# Fitting a Nanobody to a HigA Antitoxin

The surface this nanobody covers is a largely hydrophobic patch of helices and loops, where leucine, methionine, alanine and phenylalanine lie beside a few polar side chains. It belongs to our target, a bacterial addiction module antidote protein of the HigA family.

Target sequence: MPTKRSPAHPGGILKRHYLEPLSLTISMVATALGVSRKTVSKIVNEHGDITPDMSLRLAKAFRTTPELWLNLQRNYDLWHASHDSHAWQRARIVMAHSTHGSAHSRSAWAF

Starting nanobody: DVQLQASGGGSVQAGGSLRLSCVASQNLSDFLVVGWYRQVPGSQRERVALIFVVAIDYAGSVEGRFTISRDNAKNSIYLQMNNLKPEDSAVYYCRARGFNDYWGQGTQVTVSS

The two are predicted to dock like this:
């Protein structure tokens, strides 16, 4: 897991690798995706998330997989969640049920 | 390899019309962006009209006068140019972009006063 460097926001990838090389405007992309210009602008300026619905729209319009966009968003969100806050660190390990005096085979799951 | 064949250029008096055609050697549906650019000597090529999916974009100087269209059955892109002006004189190039980037050879448009 990369720990020191933030991954690129998927909107930045969209801008640099698709919009700029193809000379596409926000308006053209909004029309092609069937969404508002504001929605596209937020994504391209890295202030809007790529939802599953948006990933399907982007995949259709740019002939990618939806997973391309979802994986970029997931990597971005996970990195920032792990580096920009600490509330999640309060979660506790689900303790394995103790087995008859042995501690060395500690499964994280108790069933 | 894709070949793009541009045609329909010529000389016309100001106020006249021309229709440019560009025929692709492969399915135009294989490309993300198709369109027309133009170049006057001493200048860089400039965007005239693009199609992306259902979105169409025109340069401001030609909006309302030019109409881009495509016919996928004929693998062709068209540029209808109405009310031509001397400043529209240029070599017009079609372009098809996707994984690769292809240009036509160009067709000369000359508009005389």
């Amino acid at each position: 897991m990369p720990t020191k460097r933030s991954p690129a926001h998927p909107g930045g990838i969209l801008k640099r690798h698709y919009l700029e090389p193809l000379s596409l405007t926000i308006s053209m992309v909004a029309t092609a995706l069937g969404v508002s210009r504001k929605t596209v602008s937020k994504i391209v300026n890295e202030h809007g998330d790529i939802t599953p619905d948006m990933s399907l729209r982007l995949a259709k319009a740019f002939r990618t997989t939806p997973e391309l966009w979802l994986n970029l968003q997931r990597n971005y969100d996970l990195w920032h969640a792990s580096h920009d806050s600490h509330a999640w660190q309060r979660a506790r390990i689900v303790m394995a049920h103790s087995t008859h005096g042995s501690a060395h085979s500690r499964s994280a799951w108790a069933f | 390899d894709v070949q793009l064949q541009a045609s329909g250029g010529g000389s016309v008096q100001a106020g006249g019309s021309l229709r440019l055609s560009c025929v692709a050697s492969q399915n135009l549906s294989d490309f993300l962006v198709v369109g027309w650019y133009r170049q006057v000597p001493g200048s860089q090529r400039e965007r005239v009209a693009l199609i992306f999916v259902v979105a169409i974009d025109y340069a401001g100087s030609v909006e309302g006068r030019f109409t881009i269209s495509r016919d996928n059955a004929k693998n062709s892109i068209y540029l209808q140019m109405n009310n031509l002006k001397p400043e529209d004189s240029a070599v017009y190039y079609c372009r098809a972009r996707g994984f690769n980037d292809y240009w036509g050879q160009g067709t000369q448009v000359t508009v005389s006063s």

Numbering runs sequentially along each chain and follows no antibody scheme. Every structure and binding outcome here comes from prediction, and none has been measured.

At the start, the nanobody's binding loops share the patch. In CDR1, L32 lies against target L22, F62 and R63, V33 meets target L22 and L24, and S29 makes a backbone hydrogen bond to target R63. In CDR2, F52 sits among target L24, A32, A61 and F62, and V53 touches target A32 and A61. Further along, A55 rests on target M28 and T31, and D57 on target M28. In CDR3, R97 leans on target L22 and hydrogen-bonds to the backbone of target P21 and L22.

All mutations are in the binder, and each variant is built from the best design so far and compared with it.

## 1. D57→N

Problem: True or false: D57→N, which turns an acid in CDR2 into an amide, strengthens binding to the target.

Solution: False; predicted binding is essentially unchanged. Asparagine rests against target M28 just as aspartate does. The side chains have nearly the same shape, which suggests that the negative charge contributes little here. We keep the starting design.

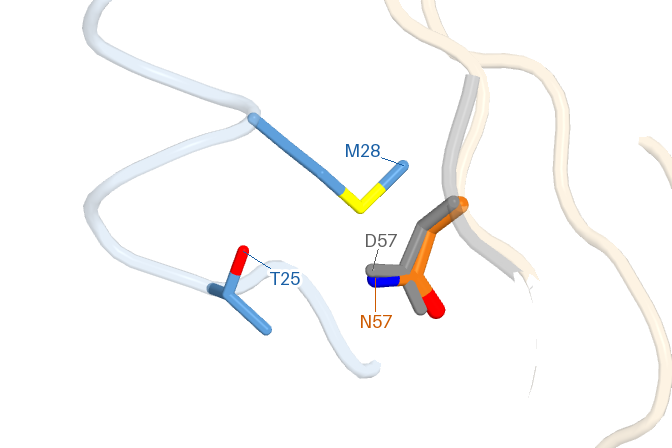
D57→N beside target T25 and M28, with the old side chain in gray, the new one in orange and target residues in blue. In every panel, a dashed line is a polar contact in that particular model; the discussion ignores those that don't recur across predictions.

## 2. F31→V

Problem: Would you expect F31→V, which trades a CDR1 ring for a small branched side chain, to help this binder engage the target?

Solution: No, modelled engagement seems unaffected. Phenylalanine only grazes target R63, and valine does the same. The ring apparently does little at the interface, so there is little to lose. The starting design stays.

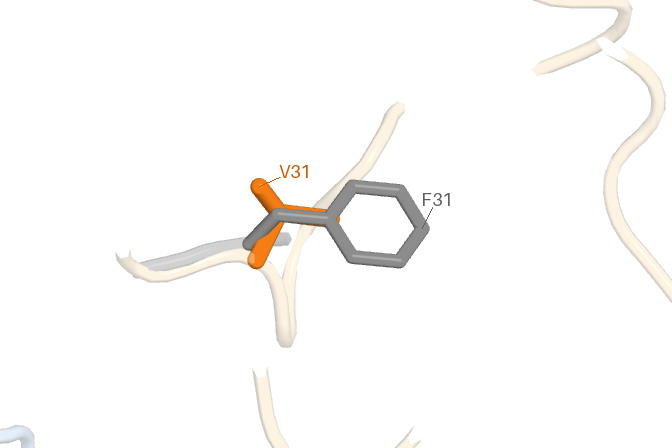
F31→V, with no target residue close enough to be drawn.

## 3. D57→M

Problem: Does D57→M, which puts a longer, nonpolar side chain in CDR2, compromise recognition of the target?

Solution: Yes, predicted recognition is severely compromised. Aspartate lies against target M28, and pairing methionine with methionine might sound attractive, yet this variant cannot be placed reliably on the target. Since asparagine is tolerated, we can infer that the position prefers a short polar side chain, charged or not. D57 stays.

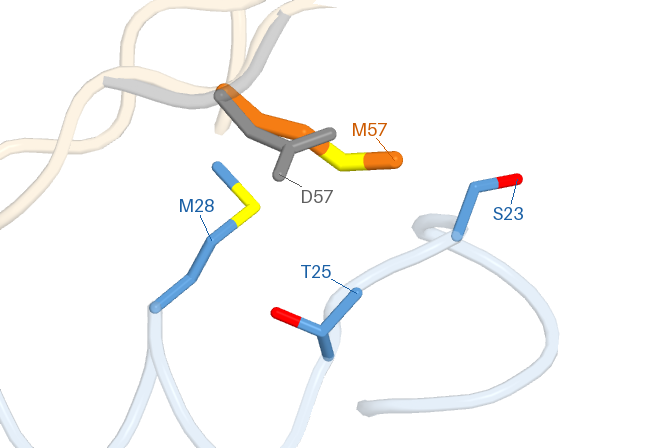
D57→M laid onto the earlier design's pose, with target S23, T25 and M28.

## 4. L32→A and V54→I

Problem: After L32→A in CDR1 and V54→I in CDR2, is this a worse binder than the best design so far?

Solution: Yes, it is predicted to bind far worse, and no convincing bound arrangement emerges. Beforehand, binder L32 presses on target L22, F62 and R63, while V54 merely brushes target T31. Cutting leucine down to a methyl group is the likelier cause, because it removes well-used hydrophobic surface, but this pair cannot separate the effects. Neither mutation is kept.

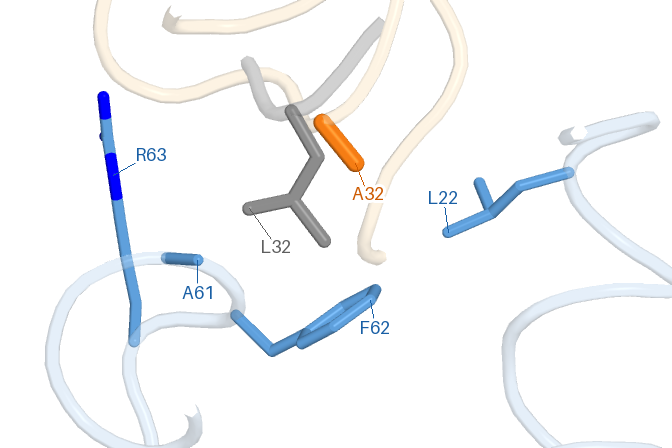
L32→A laid onto the earlier design's pose, with target L22, A61, F62 and R63.

## 5. A55→Q and D57→W

Problem: In your opinion, do A55→Q and D57→W, both in CDR2, push affinity up or down?

Solution: Down, and steeply, in the prediction. The original alanine fits against target M28 and T31, with the aspartate also on M28. Both replacements are much larger, and the binder's position becomes uncertain. Crowding along this target helix is a reasonable guess, though we cannot blame either mutation alone. Both are dropped.

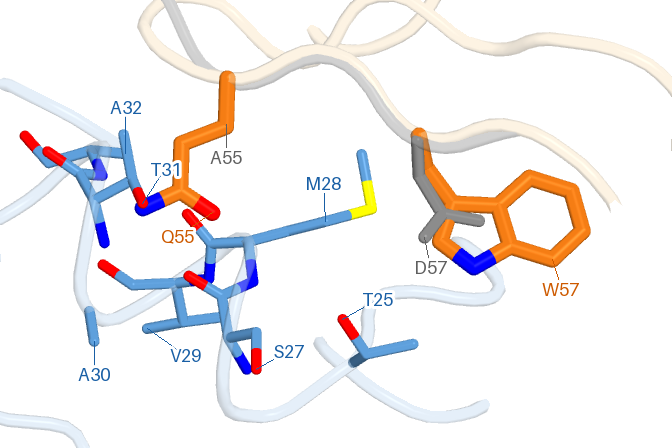
A55→Q and D57→W laid onto the earlier design's pose, with target residues including M28, T31 and A32.

## 6. F99→R

Problem: True or false: F99→R, which replaces an aromatic ring in CDR3 with a positively charged side chain, strengthens binding.

Solution: True, predicted binding improves. Neither residue keeps steady contact with the target, so direct contacts do not explain the gain. Elsewhere, binder L50 now settles against target S23, while binder L32 slips off target L22 and binder R97 no longer shows its hydrogen bonds. Perhaps the mutation indirectly adjusts how the nanobody sits. F99→R is carried forward in the new best design so far.

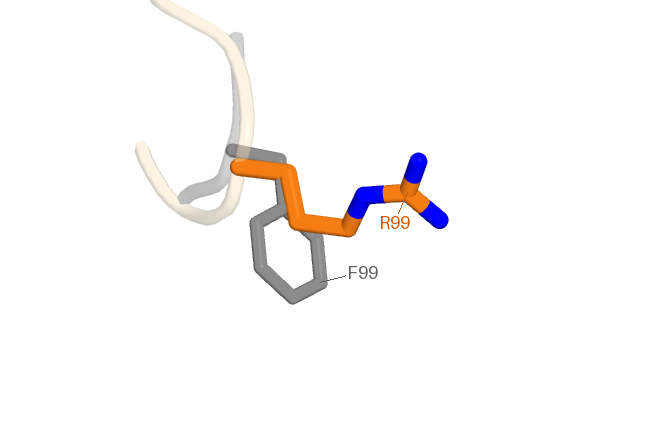
F99→R, with no target residue near enough to appear.

## 7. F31→W and L32→A

Problem: Would you expect F31→W and L32→A, enlarging one CDR1 residue and shrinking its neighbor, to help the binder engage?

Solution: No, they are expected to hinder engagement greatly. In the best design so far, F31 skims target R63 and L32 lies on target F62 and R63; the variant yields no trustworthy complex. Both variants containing L32→A fare badly, which adds to our suspicion that the leucine matters, although each carries another mutation. We discard the pair.

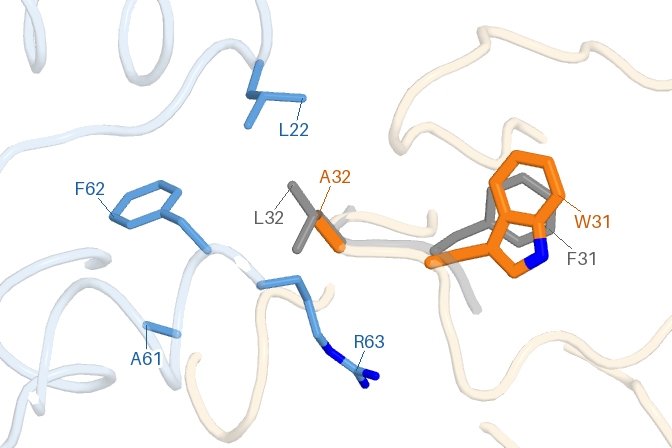
F31→W and L32→A, with target L22, A61, F62 and R63.

## 8. D57→N

Problem: With R99 now in the binder, does D57→N in CDR2 compromise recognition?

Solution: No, computed recognition is unaffected. Acid and amide both lie against target M28, so the change in CDR3 does not seem to alter what this position accepts. With no gain, we retain D57.

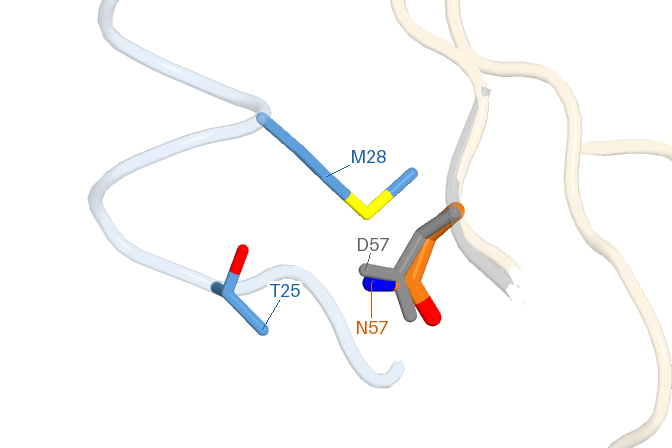
D57→N, with target T25 and M28.

## 9. I56→R and R97→M

Problem: Is the nanobody a worse binder than the best design so far after I56→R in CDR2 and R97→M in CDR3?

Solution: No, it is predicted to bind better. Methionine takes over arginine's contact with target L22, and binder L32 regains its own contact with that leucine. A flexible, nonpolar side chain plausibly suits this spot, especially as the arginine's hydrogen bonds are already gone. Binder position 56 has no lasting target contact before or after, but variant 6 shows that such positions can matter, so the credit stays with the pair. Both mutations are carried forward.

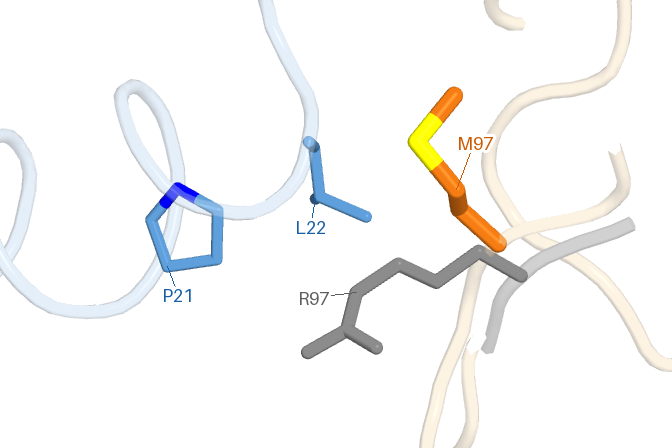
R97→M, with target P21 and L22.

## 10. F52→V and A55→N

Problem: Which way would you say F52→V and A55→N, both in CDR2, push affinity?

Solution: Down, by a large predicted margin. Binder F52 normally spans target L24, A32, A61 and F62, and A55 sits close to target M28 and T31. The variant has no dependable binding geometry. Valine may leave a hydrophobic gap, asparagine may crowd the helix, or both may happen. Neither is kept.

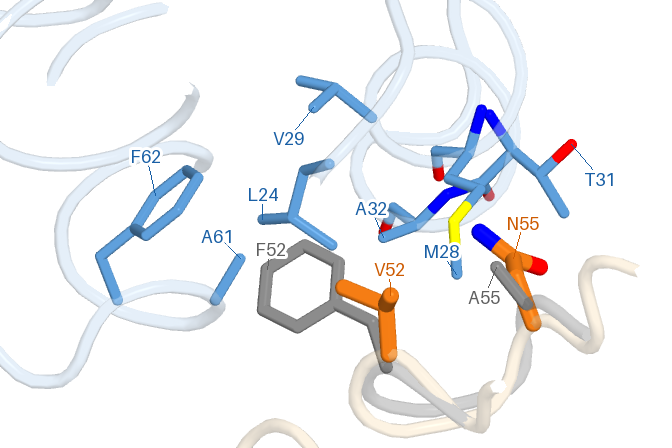
F52→V and A55→N laid onto the earlier design's pose, with target residues including L24, M28, T31 and F62.

## 11. F52→I

Problem: True or false: F52→I alone, in CDR2, strengthens binding to the target.

Solution: False; predicted binding gets much weaker. Without the ring that sits among target L24, A32, A61 and F62, the binder cannot be positioned with confidence. This time the loss belongs to a single mutation. Isoleucine is strongly hydrophobic too, so the site seems to need phenylalanine's reach or flat shape as well. F52 stays.

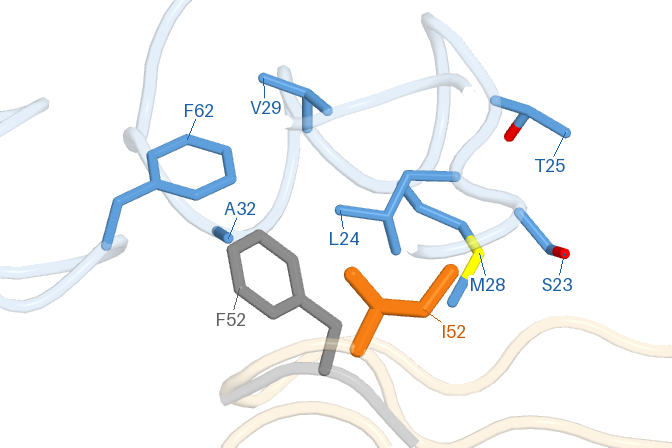
F52→I laid onto the earlier design's pose, with target residues including L24, M28, A32 and F62.

## 12. D57→N

Problem: Would you expect D57→N to help engagement now that its CDR2 neighbor is R56?

Solution: No, engagement again seems unaffected in the model. The contact with target M28 persists. Even beside a positive neighbor, the charge at binder position 57 appears dispensable. The best design so far is unchanged.

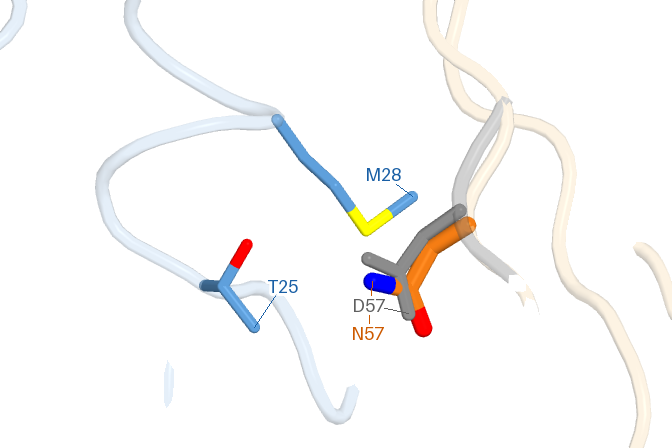
D57→N near target T25 and M28.

## 13. S29→T

Problem: Does S29→T, which adds a methyl group in CDR1, compromise recognition of the target?

Solution: No, predicted recognition is about the same. Threonine preserves serine's backbone hydrogen bond to target R63. Such a modest side-chain change can leave a backbone interaction undisturbed, which probably explains the indifference. We keep S29.

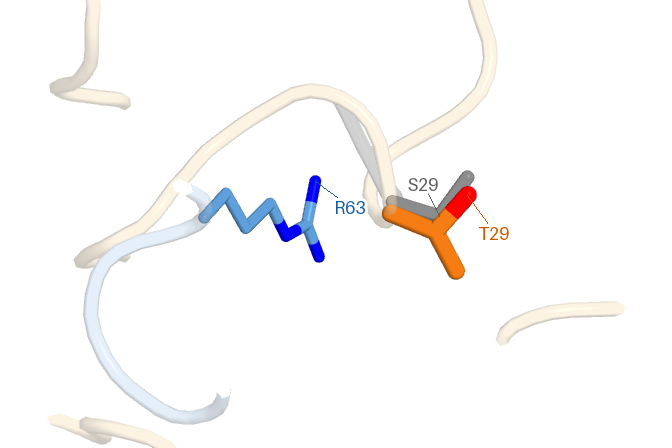
S29→T, with target R63.

## 14. V54→N

Problem: Does V54→N, which makes a CDR2 position polar, leave us with a worse binder than the best design so far?

Solution: No, it is modelled to bind better. Valine brushes target T31, whereas asparagine lightly touches both target T31 and A32. An amide may be more comfortable than a hydrophobic group at the water-exposed rim of an interface, though contacts this faint cannot settle the reason. V54→N is carried forward.

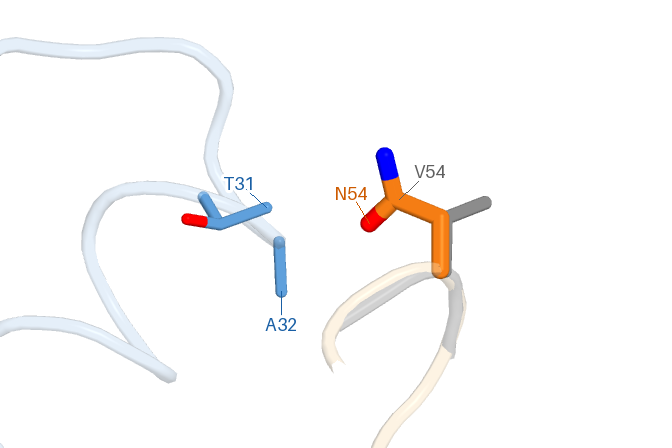
V54→N, with target T31 and A32.

## 15. L32→V

Problem: I'd welcome your opinion: does L32→V, which shortens a CDR1 side chain by one carbon, push affinity up or down?

Solution: Down; predicted affinity falls sharply. Valine still meets target F62 and R63 but no longer reaches target L22, and a new contact between binder F52 and target V29 does not compensate. The missing contact is unlikely to be the whole story, since variant 6 improves without it. Leucine's length and branching probably fill this space better, which also fits both variants with alanine here. L32 stays.

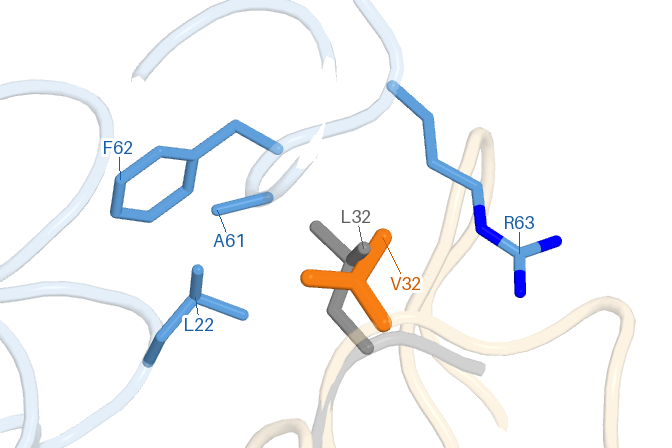
L32→V, with target L22, A61, F62 and R63.

## 16. F52→A

Problem: True or false: F52→A, which leaves only a methyl group at this CDR2 position, strengthens binding.

Solution: False; computed binding is far weaker. The ring that bridges target L24, A32, A61 and F62 is gone, and no credible docking remains. As with isoleucine and valine, the likely trouble is too little side chain to span the site. We keep F52.

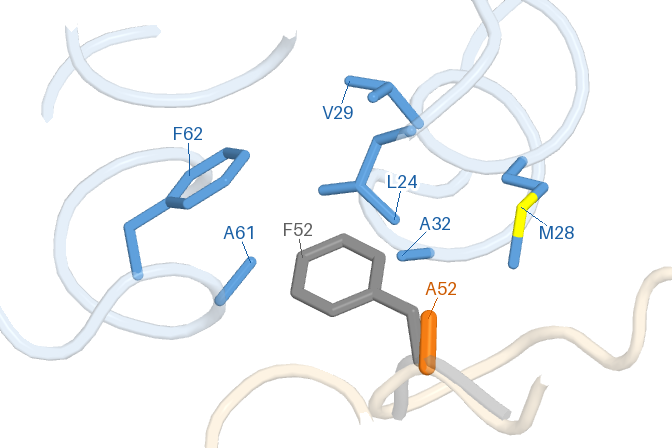
F52→A laid onto the earlier design's pose, with target residues including L24, A32, A61 and F62.

## What this target wants from a binder

The best design overall is variant 14, which carries V54→N, I56→R, R97→M and F99→R. It is predicted to bind far better than the starting nanobody, although confidence in its modelled interface is only moderate.

Final sequence: DVQLQASGGGSVQAGGSLRLSCVASQNLSDFLVVGWYRQVPGSQRERVALIFVNARDYAGSVEGRFTISRDNAKNSIYLQMNNLKPEDSAVYYCRAMGRNDYWGQGTQVTVSS

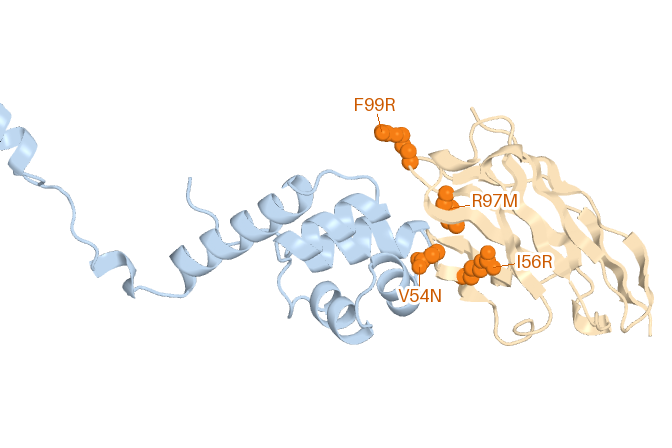
The whole final complex, with the target in pale blue, the binder in pale orange and the side chains that differ from the start as orange spheres.

The predictions favor a hydrophobic center built on binder F52 and L32: an aromatic ring among target L24, A32, A61 and F62, and a full-length leucine against target L22, F62 and R63. Binder V33, L50 and V53 add packing, though no variant tests them.

Around that center, they favor asparagine at binder position 54 and a short polar residue, aspartate or asparagine, at 57. Serine or threonine serves at 29, and phenylalanine or valine at 31. Methionine at 97, lying on target L22, is favored together with arginine at 56, and arginine at 99 helps without steadily touching the target.

The predictions argue against shrinking binder F52 or L32, even to another hydrophobic residue, and against methionine at 57. Alanine remains the safer choice at 55, although larger residues there, like tryptophan at 57, fare badly only in variants that carry a second mutation, so their individual effects are unknown.